# Mutating a minibinder against a UPF0102 protein

The target was BN685_00032, a UPF0102 protein from Eubacteriales, or possibly one domain of it. Its binding site combined an exposed strand edge, a patch of aromatic side chains, and clusters of acidic and basic residues.

Target sequence: MINQRQELGKEGEDFATNYLQKLGYEIIDRNFECKQGEIDIIAKDKNEYVFIEVKTRQNFHYGMPCEAVDERKQKHIWNATRYYIYSHKLEDQYIRIDVIEIYKRKNRFYLHHIKQIK

Starting 73-residue binder: GVAELLAELERLSEKVQKMPERDQAETSQEMMAVFFAARDEAKRTLSPEAERRAREFGLRILAEQGIVEVDER

Folding the sequences together gives this model.
């Protein structure tokens, strides 16, 4: 059974996927997992393979401390990306790692596509 | 009030413009918190027309930083 937190995460990934498709990206895979880590969305933007982490945030209030950057998570996507490149023989391809942040409040969604964090 | 929150949002937007992209996530989260605080205050305290103007102003600031409102599917 999918609980509420799992449902929110899936919802965010669905919005990110739809956003990317509307921009003309080809969606290659979702929820890729390997021993080295995980990648939420793998896509192609023209001639560039794009490896995407999706972060969905819901409970934020003015005056509260911001959520700290999770450097450990970034290391895991990079390791998983290197594994994917090797196992799919993409060493000669242009690649990019992006973050898509989804902010949900009530029935509204706000999306921040942060390109080329690496 | 609303005016002060929108001024803070504008200040955060100017701060983000001066930051390397890798450092922007925390400030962008702060911008969202301020934006929502402004929306909540505007709904509580302003006329419908003034609320609409405040919302549009806030959305413009967000859009300048690449943060877009998307429709629910």
């Amino acid at each position: 059974m999918i609980n509420q937190r799992q449902e929110l995460g899936k919802e965010g990934e669905d919005f990110a996927t739809n956003y990317l498709q509307k921009l003309g990206y080809e969606i290659i895979d979702r929820n890729f997992e390997c021993k080295q880590g995980e990648i939420d969305i793998i896509a192609k933007d023209k001639n560039e393979y794009v490896f995407i982490e999706v972060k969905t945030r819901q409970n934020f209030h003015y005056g509260m401390p911001c959520e700290a950057v999770d450097e450990r998570k970034q290391k895991h996507i990079w390791n998983a990306t290197r594994y994917y490149i090797y196992s799919h023989k993409l060493e000669d391809q242009y690649i990019r790692i992006d973050v898509i942040e989804i902010y949900k409040r009530k029935n509204r969604f706000y999306l921040h596509h942060i390109k080329q964090i690496k | 009030g609303v005016a002060e929150l929108l001024a803070e949002l504008e200040r955060l937007s100017e701060k983000v413009q001066k930051m390397p992209e890798r450092d922007q996530a925390e400030t962008s989260q702060e911008m969202m918190a301020v934006f929502f605080a402004a929306r909540d205050e505007a709904k509580r305290t302003l006329s419908p027309e003034a609320e609409r103007r405040a919302r549009e102003f806030g959305l413009r600031i967000l859009a300048e930083q690449g943060i877009v409102e998307v429709d629910e599917r």

The binder's second helix lay across target Phe60, Tyr62, Tyr103 and Tyr110, while its C-terminal strand paired with the backbone of target Phe109 and Leu111. All structures and binding outcomes were computed, not measured. Each trial mutated the best binder so far, called the template.

## Trial 1

Val68→Ile and Asp71→Gly were examined first. Predicted binding was greatly diminished. In the binder's strand, Val68 had formed a backbone hydrogen bond with target Leu111, and Asp71 had grazed target Phe15. The variant could not be placed reliably, so the cause remained unclear.

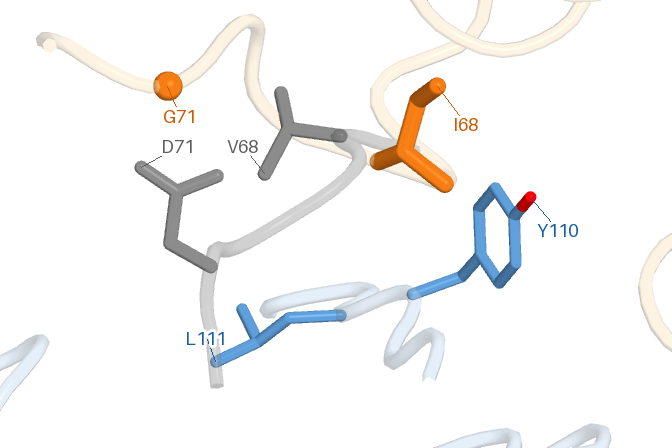
Val68→Ile and Asp71→Gly overlaid on the template's pose, with old side chains in gray, new in orange, and target Tyr110 and Leu111 in blue. Each close-up shows one of several predicted models, with close polar atoms joined by dashes; the text goes by what most predictions agree on, which may be fewer bonds.

## Trial 2

Gln29→Leu with Met32→Val made predicted binding weaker. From the second helix, Gln29 had rested against target Arg57, Cys66 and Tyr103, and Met32 against target Tyr103 and Tyr110. No dependable pose emerged, but losing either the polar amide or methionine's reach could have spoiled the fit.

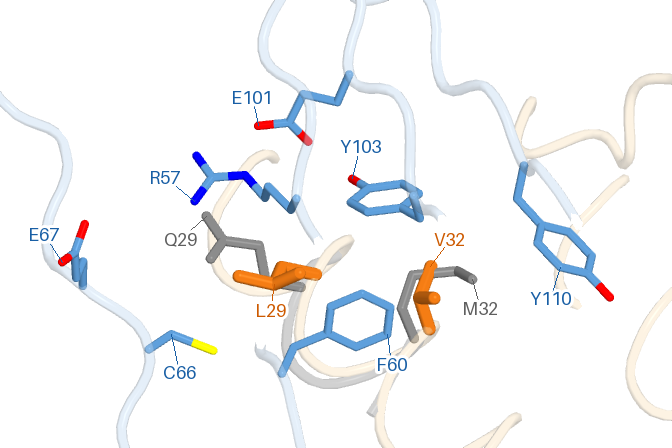
Gln29→Leu and Met32→Val among target Arg57, Cys66, Tyr103 and Tyr110.

## Trial 3

Adding Phe36→Leu, Leu59→Glu and Glu72→Asp left expected binding about the same, so the template stayed. Leu36 retained target Phe60 and Arg105 but lost Tyr110, Glu59 remained marginal, and Asp72 still met target Phe15. A new contact between binder Met32 and target Phe60 may have helped compensate.

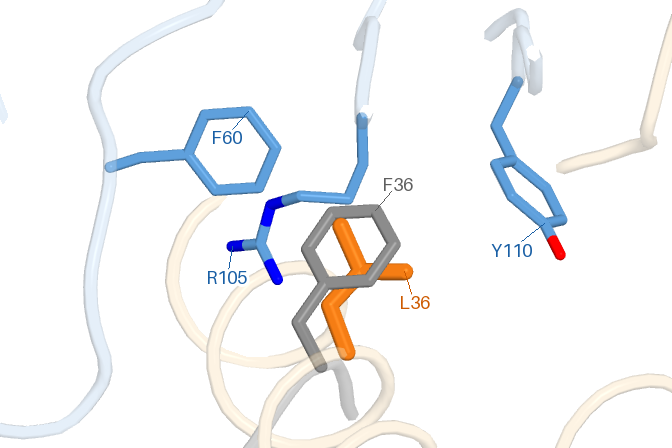
Phe36→Leu beside target Phe60, Arg105 and Tyr110.

## Trial 4

Here Asp40→Arg and Ile67→Leu were examined. Computed binding fell sharply. Asp40 had formed a salt bridge with target Arg105, and Ile67, in the loop before the strand, had leaned on target His112. Arginine facing arginine was a plausible cause, though there was no trustworthy pose to confirm it.

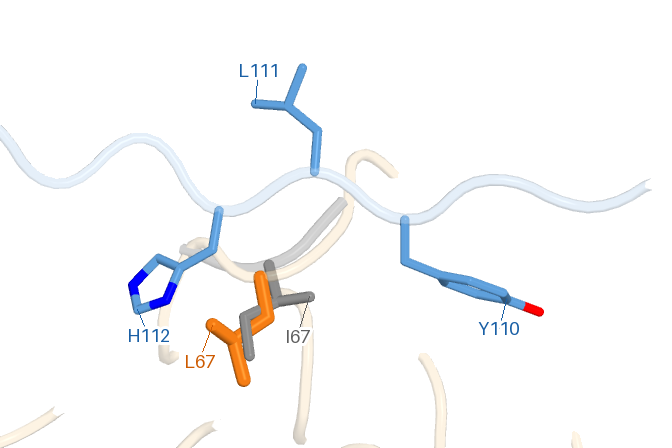
Ile67→Leu overlaid on the template's pose near target Tyr110, Leu111 and His112.

## Trial 5

Ser28→Gly with Val68→Pro made modelled binding much weaker. Ser28 had only brushed target Tyr103 and His112, whereas Val68 had paired with target Leu111. The variant's placement was uncertain, but proline lacks an amide hydrogen and may well have disrupted the strand pairing.

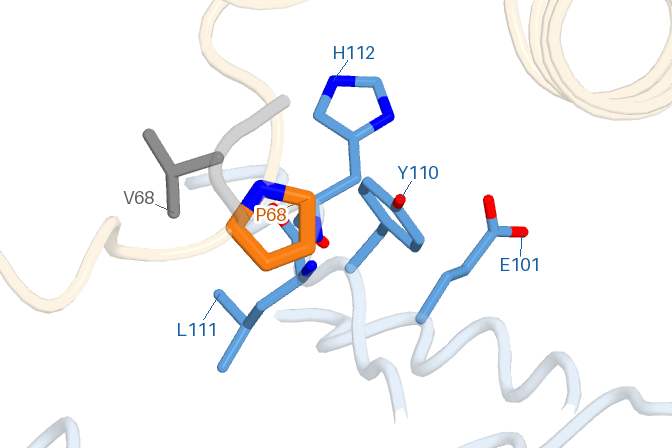
Val68→Pro overlaid on the template's pose near target Tyr110, Leu111 and His112.

## Trial 6

Adding Gln29→Arg, Ala33→Glu and Glu69→Leu was predicted to weaken binding severely, and no clear pose formed. Leucine could not preserve Glu69's salt bridge to target Arg108 or its hydrogen bond to target Tyr110. Arg29 might also have repelled target Arg57, and Glu33 crowded the target loop from Phe60 to Tyr62.

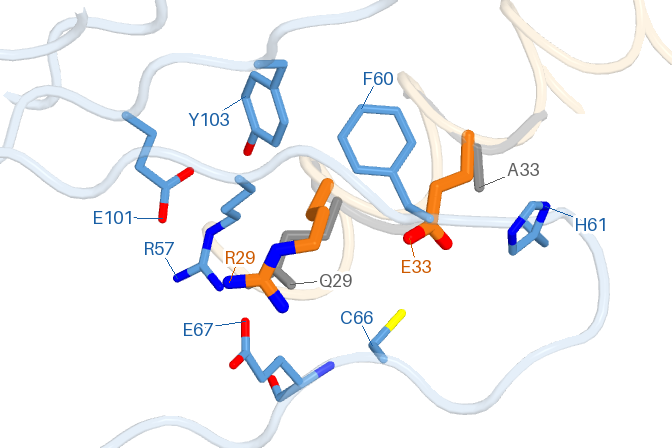
Gln29→Arg and Ala33→Glu overlaid on the template's pose near target Arg57, Phe60, His61 and Tyr103.

## Trial 7

Gln24→His and Ala25→Arg were examined next. Predicted binding was enhanced, and this variant became the template. Early in the second helix, Ala25 had scarcely reached target Glu101. Arg25 formed salt bridges with target Glu53 and Glu101 and lay against target Val69, Val99 and Ile114.

Arginine's long aliphatic stem and charged tip seemed well suited to this partly hydrophobic, partly acidic pocket, despite nearby target Arg57. His24 only skimmed target His112, although the mutations' contributions were not separated.

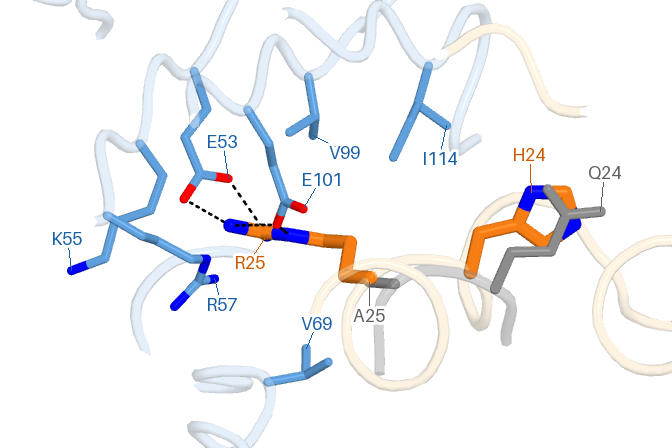
Ala25→Arg and Gln24→His with target Glu53, Arg57, Val69, Val99, Glu101 and Ile114.

## Trial 8

His24→Leu, Arg25→Asn and Val70→Gly made computed binding far weaker, with no reliable placement. Position 24 had been peripheral, but the short, neutral asparagine could not reproduce Arg25's salt bridges. Glycine also removed the side chain that had sat against target Phe15 and Phe109. Either loss could have mattered.

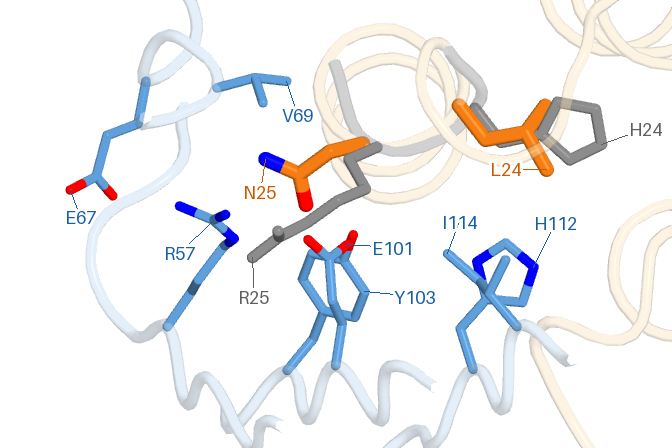
Arg25→Asn and His24→Leu overlaid on the template's pose near target Val69, Glu101, His112 and Ile114.

## Trial 9

Adding Leu5→Phe, Glu26→Leu and Glu69→Val was predicted to make binding much weaker. Leu5, in the first helix, had contacted target Tyr62, and Glu26 had grazed the target's Cys66 loop. Valine lacked the charge with which Glu69 had engaged target Arg108, but without a credible pose the blame could not be apportioned.

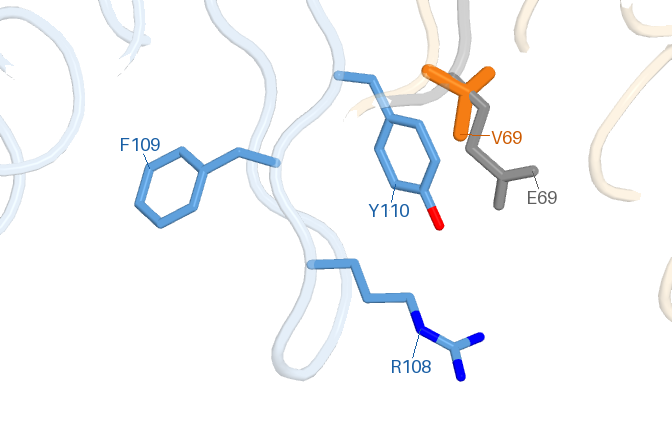
Glu69→Val beside target Arg108, Phe109 and Tyr110.

## Trial 10

This trial examined Ser28→Met, Val34→Asp and Phe36→Gln. Modelled binding was diminished. Met28 traded a hydrogen bond to target His112 for simple packing, and Asp34 lost target Tyr62. Gln36 bonded to the backbone of target Arg105 but abandoned target Phe60 and Tyr110. The binder shifted, suggesting that these polar replacements matched the aromatic patch poorly.

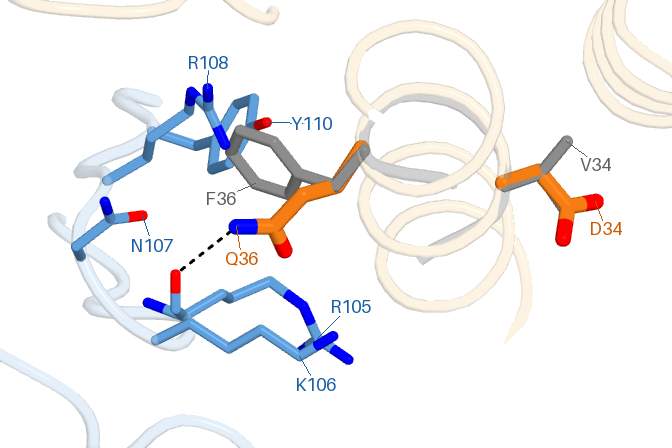
Phe36→Gln and Val34→Asp near target Arg105, Lys106 and Tyr110, with the template overlaid on the new pose.

## Trial 11

Ser28→Gly with Asp71→Gly made predicted binding stronger, and both were carried forward. Gly28 gave up the hydrogen bond to target His112. Gly71 paired its backbone with target Phe109, where aspartate had made no lasting contact, so glycine's flexibility may have let the strand pairing extend. Elsewhere, binder Glu21, Arg22 and Val70 gained contacts with target Lys115, Ile117 and Tyr110, respectively.

Each glycine had earlier accompanied a Val68 mutation. That cast suspicion on Ile68 and Pro68 in those losses, although the template had since changed.

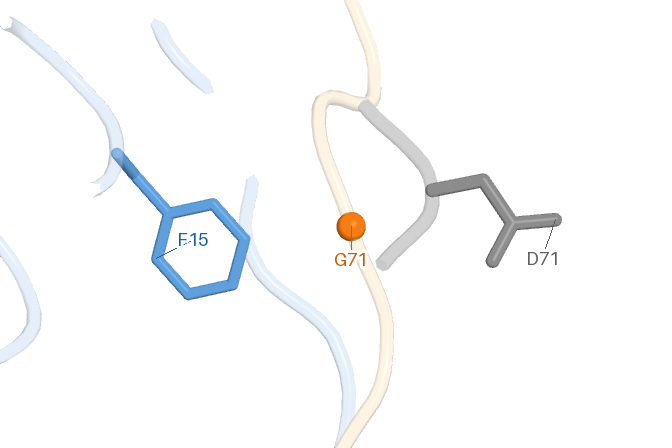
Asp71→Gly with target Phe15.

## Trial 12

Adding Glu30→Arg and Glu56→Arg weakened expected binding greatly and left the pose unresolved. Glu30 had only just reached target Cys66, and Glu56, in the third helix, had no stable target partner. These contacts did not explain the loss.

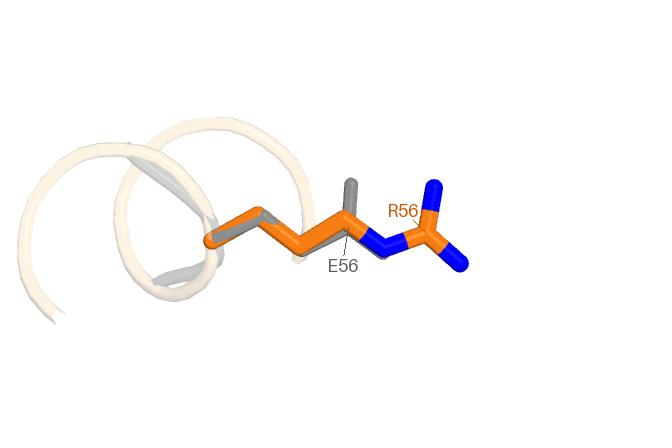
Glu56→Arg overlaid on the template's pose, with no target residue close enough to show.

## Trial 13

Here Glu26→Asp, Glu69→Met and Glu72→Asn were examined. Computed binding was diminished. Met69 stayed against target Tyr110 but lost the salt bridge to target Arg108. The shorter Asp26 drew back from target Cys66, as did Asn72 from target Asn107 and Arg108. Binder Gly71 and Arg73 also lost their backbone pairing, suggesting a frayed strand end.

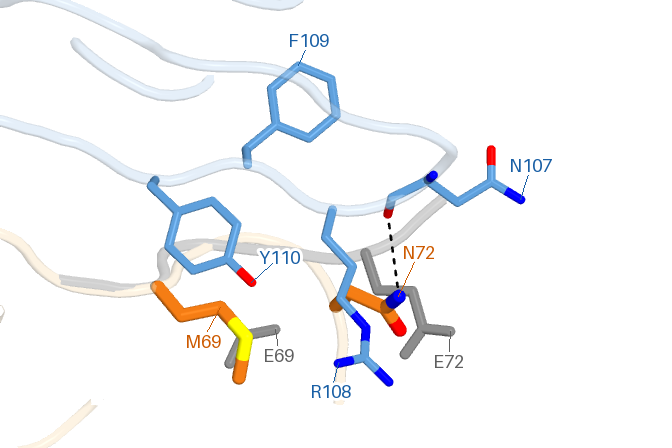
Glu69→Met and Glu72→Asn along target Asn107, Arg108, Phe109 and Tyr110.

## Trial 14

Met32→Leu with Glu69→Ala made modelled binding weaker. Leu32 kept target Tyr103 and Tyr110 and added Phe60, while Ala69 touched target Tyr110 but could not bridge to Arg108. Binder Arg25 also lost its bridge to target Glu53, so the missing charge pairs may have outweighed the added contacts.

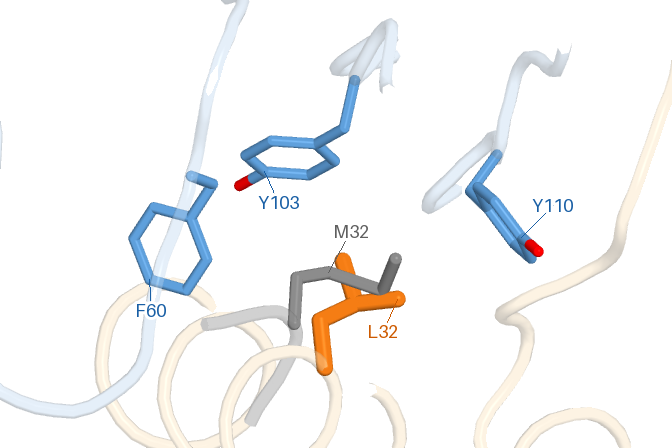
Met32→Leu among target Phe60, Tyr103 and Tyr110.

## Trial 15

Adding Ala33→Gln and Glu69→Pro was predicted to make binding far weaker. Position 33 exchanged faint contact with the target's Phe60 loop for faint contact with target Arg105. Pro69 lost the bridge to target Arg108 and most of the contact with target Tyr110, and may also have strained the strand.

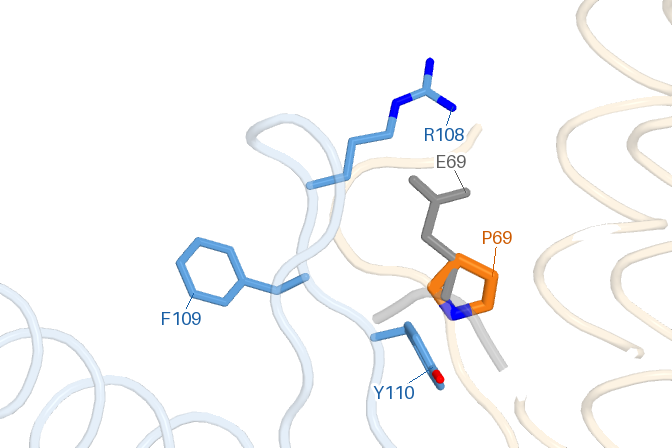
Glu69→Pro beside target Arg108, Phe109 and Tyr110.

## Trial 16

Met32→Gln and Arg73→His were examined together. Predicted binding dropped steeply. Gln32 left target Tyr103 and Tyr110 to bond with the backbone of target Phe60, and the binder shifted. The terminal His73 still paired with target Asn107 but lacked arginine's salt bridge to target Glu11. Both the hydrophobic and the ionic loss could have contributed.

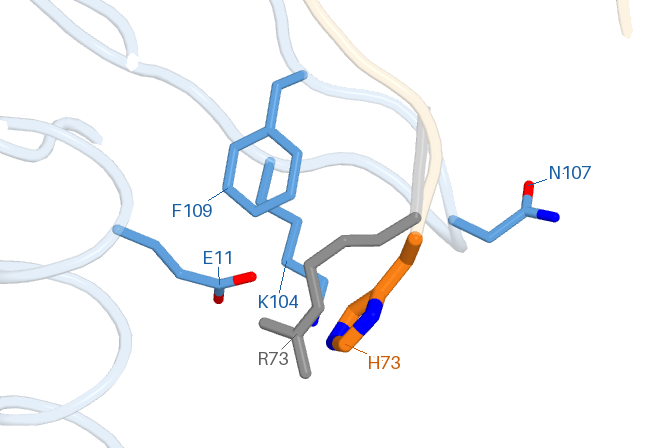
Arg73→His with target Glu11, Lys104, Asn107 and Phe109.

## Trial 17

Gly71→Phe with Glu72→His made computed binding little different, and neither was kept. Phe71 lost the backbone bond to target Phe109, while His72 moved from target Asn107 and Arg108 onto Phe15. The new ring contact perhaps offset the reduced pairing.

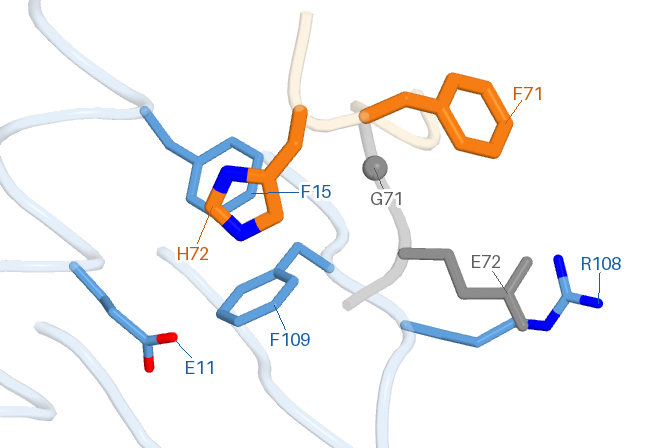
Glu72→His and Gly71→Phe near target Phe15, Arg108 and Phe109, with the template overlaid on the new pose.

## Trial 18

Adding Val16→Met, Arg39→Glu and Val68→Leu was predicted to make binding tighter, giving a new template. Met16 reached from the first helix to target His112, which valine had not engaged. Glu39 removed a positive charge from beside target Arg108 without forming a salt bridge, and Leu68 preserved the backbone bond to target Leu111. Binder Arg55 newly met target Arg108 and hydrogen-bonded to target Tyr110. Added packing and altered charge may both have helped, but no mutation was isolated.

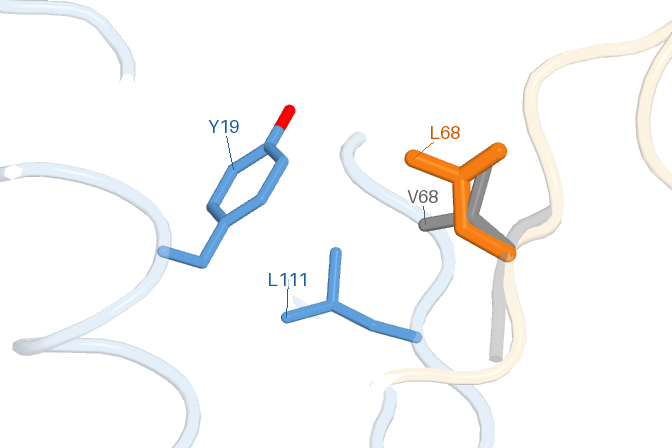
Val68→Leu with target Tyr19 and Leu111.

## Trial 19

Here Phe57→Leu and Gly58→Ala were examined. Predicted binding was essentially unaffected, and the template stayed. Neither of these third-helix positions engaged the target consistently, before or after mutation.

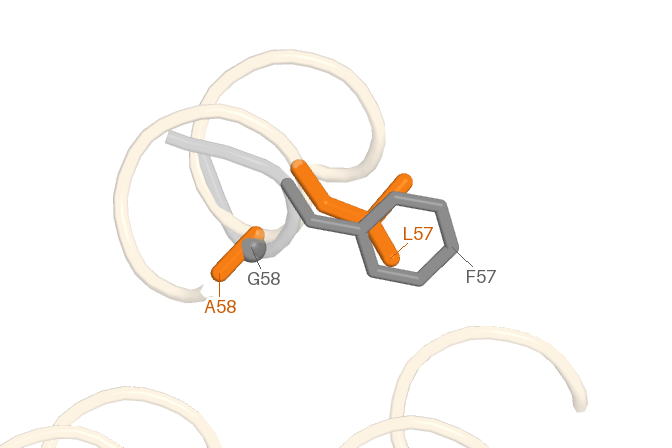
Phe57→Leu and Gly58→Ala, with no target residue close enough to show.

## The final design

The best design came from trial 18, and its predicted binding was far stronger than the starting binder's, with a confidently modelled interface. It carried Val16→Met, Gln24→His, Ala25→Arg, Ser28→Gly, Arg39→Glu, Val68→Leu and Asp71→Gly.

Final sequence: GVAELLAELERLSEKMQKMPERDHRETGQEMMAVFFAAEDEAKRTLSPEAERRAREFGLRILAEQGILEVGER

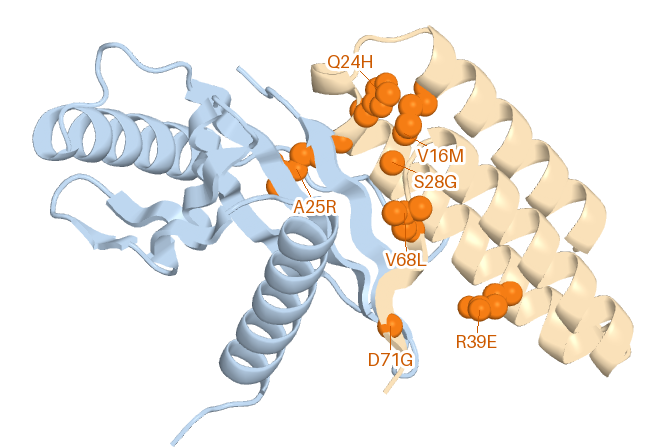
The final complex, with the target in pale blue, the binder in pale orange and side chains that differ from the start as orange spheres.

## What this target wanted from a binder

Because mutations always came in groups, preferences at single positions remained inferences. Along the binder's second helix, the predictions favored a long, positive side chain at 25 to reach target Glu53 and Glu101, and an acid at 40 facing target Arg105 and Lys106. Between them, they favored retaining Gln29 against target Cys66 and Tyr103, small residues at 28 and 33, and hydrophobic ones at 32, 34 and 36 over the aromatic patch. Methionine at 16 and an acid at 39 accompanied a further predicted gain.

In the binder's strand, the predictions favored backbone pairing with target Leu111, Phe109 and Asn107. Leucine or valine suited position 68, glutamate at 69 met target Arg108, and valine at 70 covered target Phe15 and Phe109. Glycine fitted at 71 but was not indispensable.

The changes to avoid were proline in the strand, polar residues over the aromatic patch, and arginine in place of the acid at 40, or at 30 and 56 together. The most consistent warning concerned binder Glu69: every variant that replaced it was predicted to bind more weakly.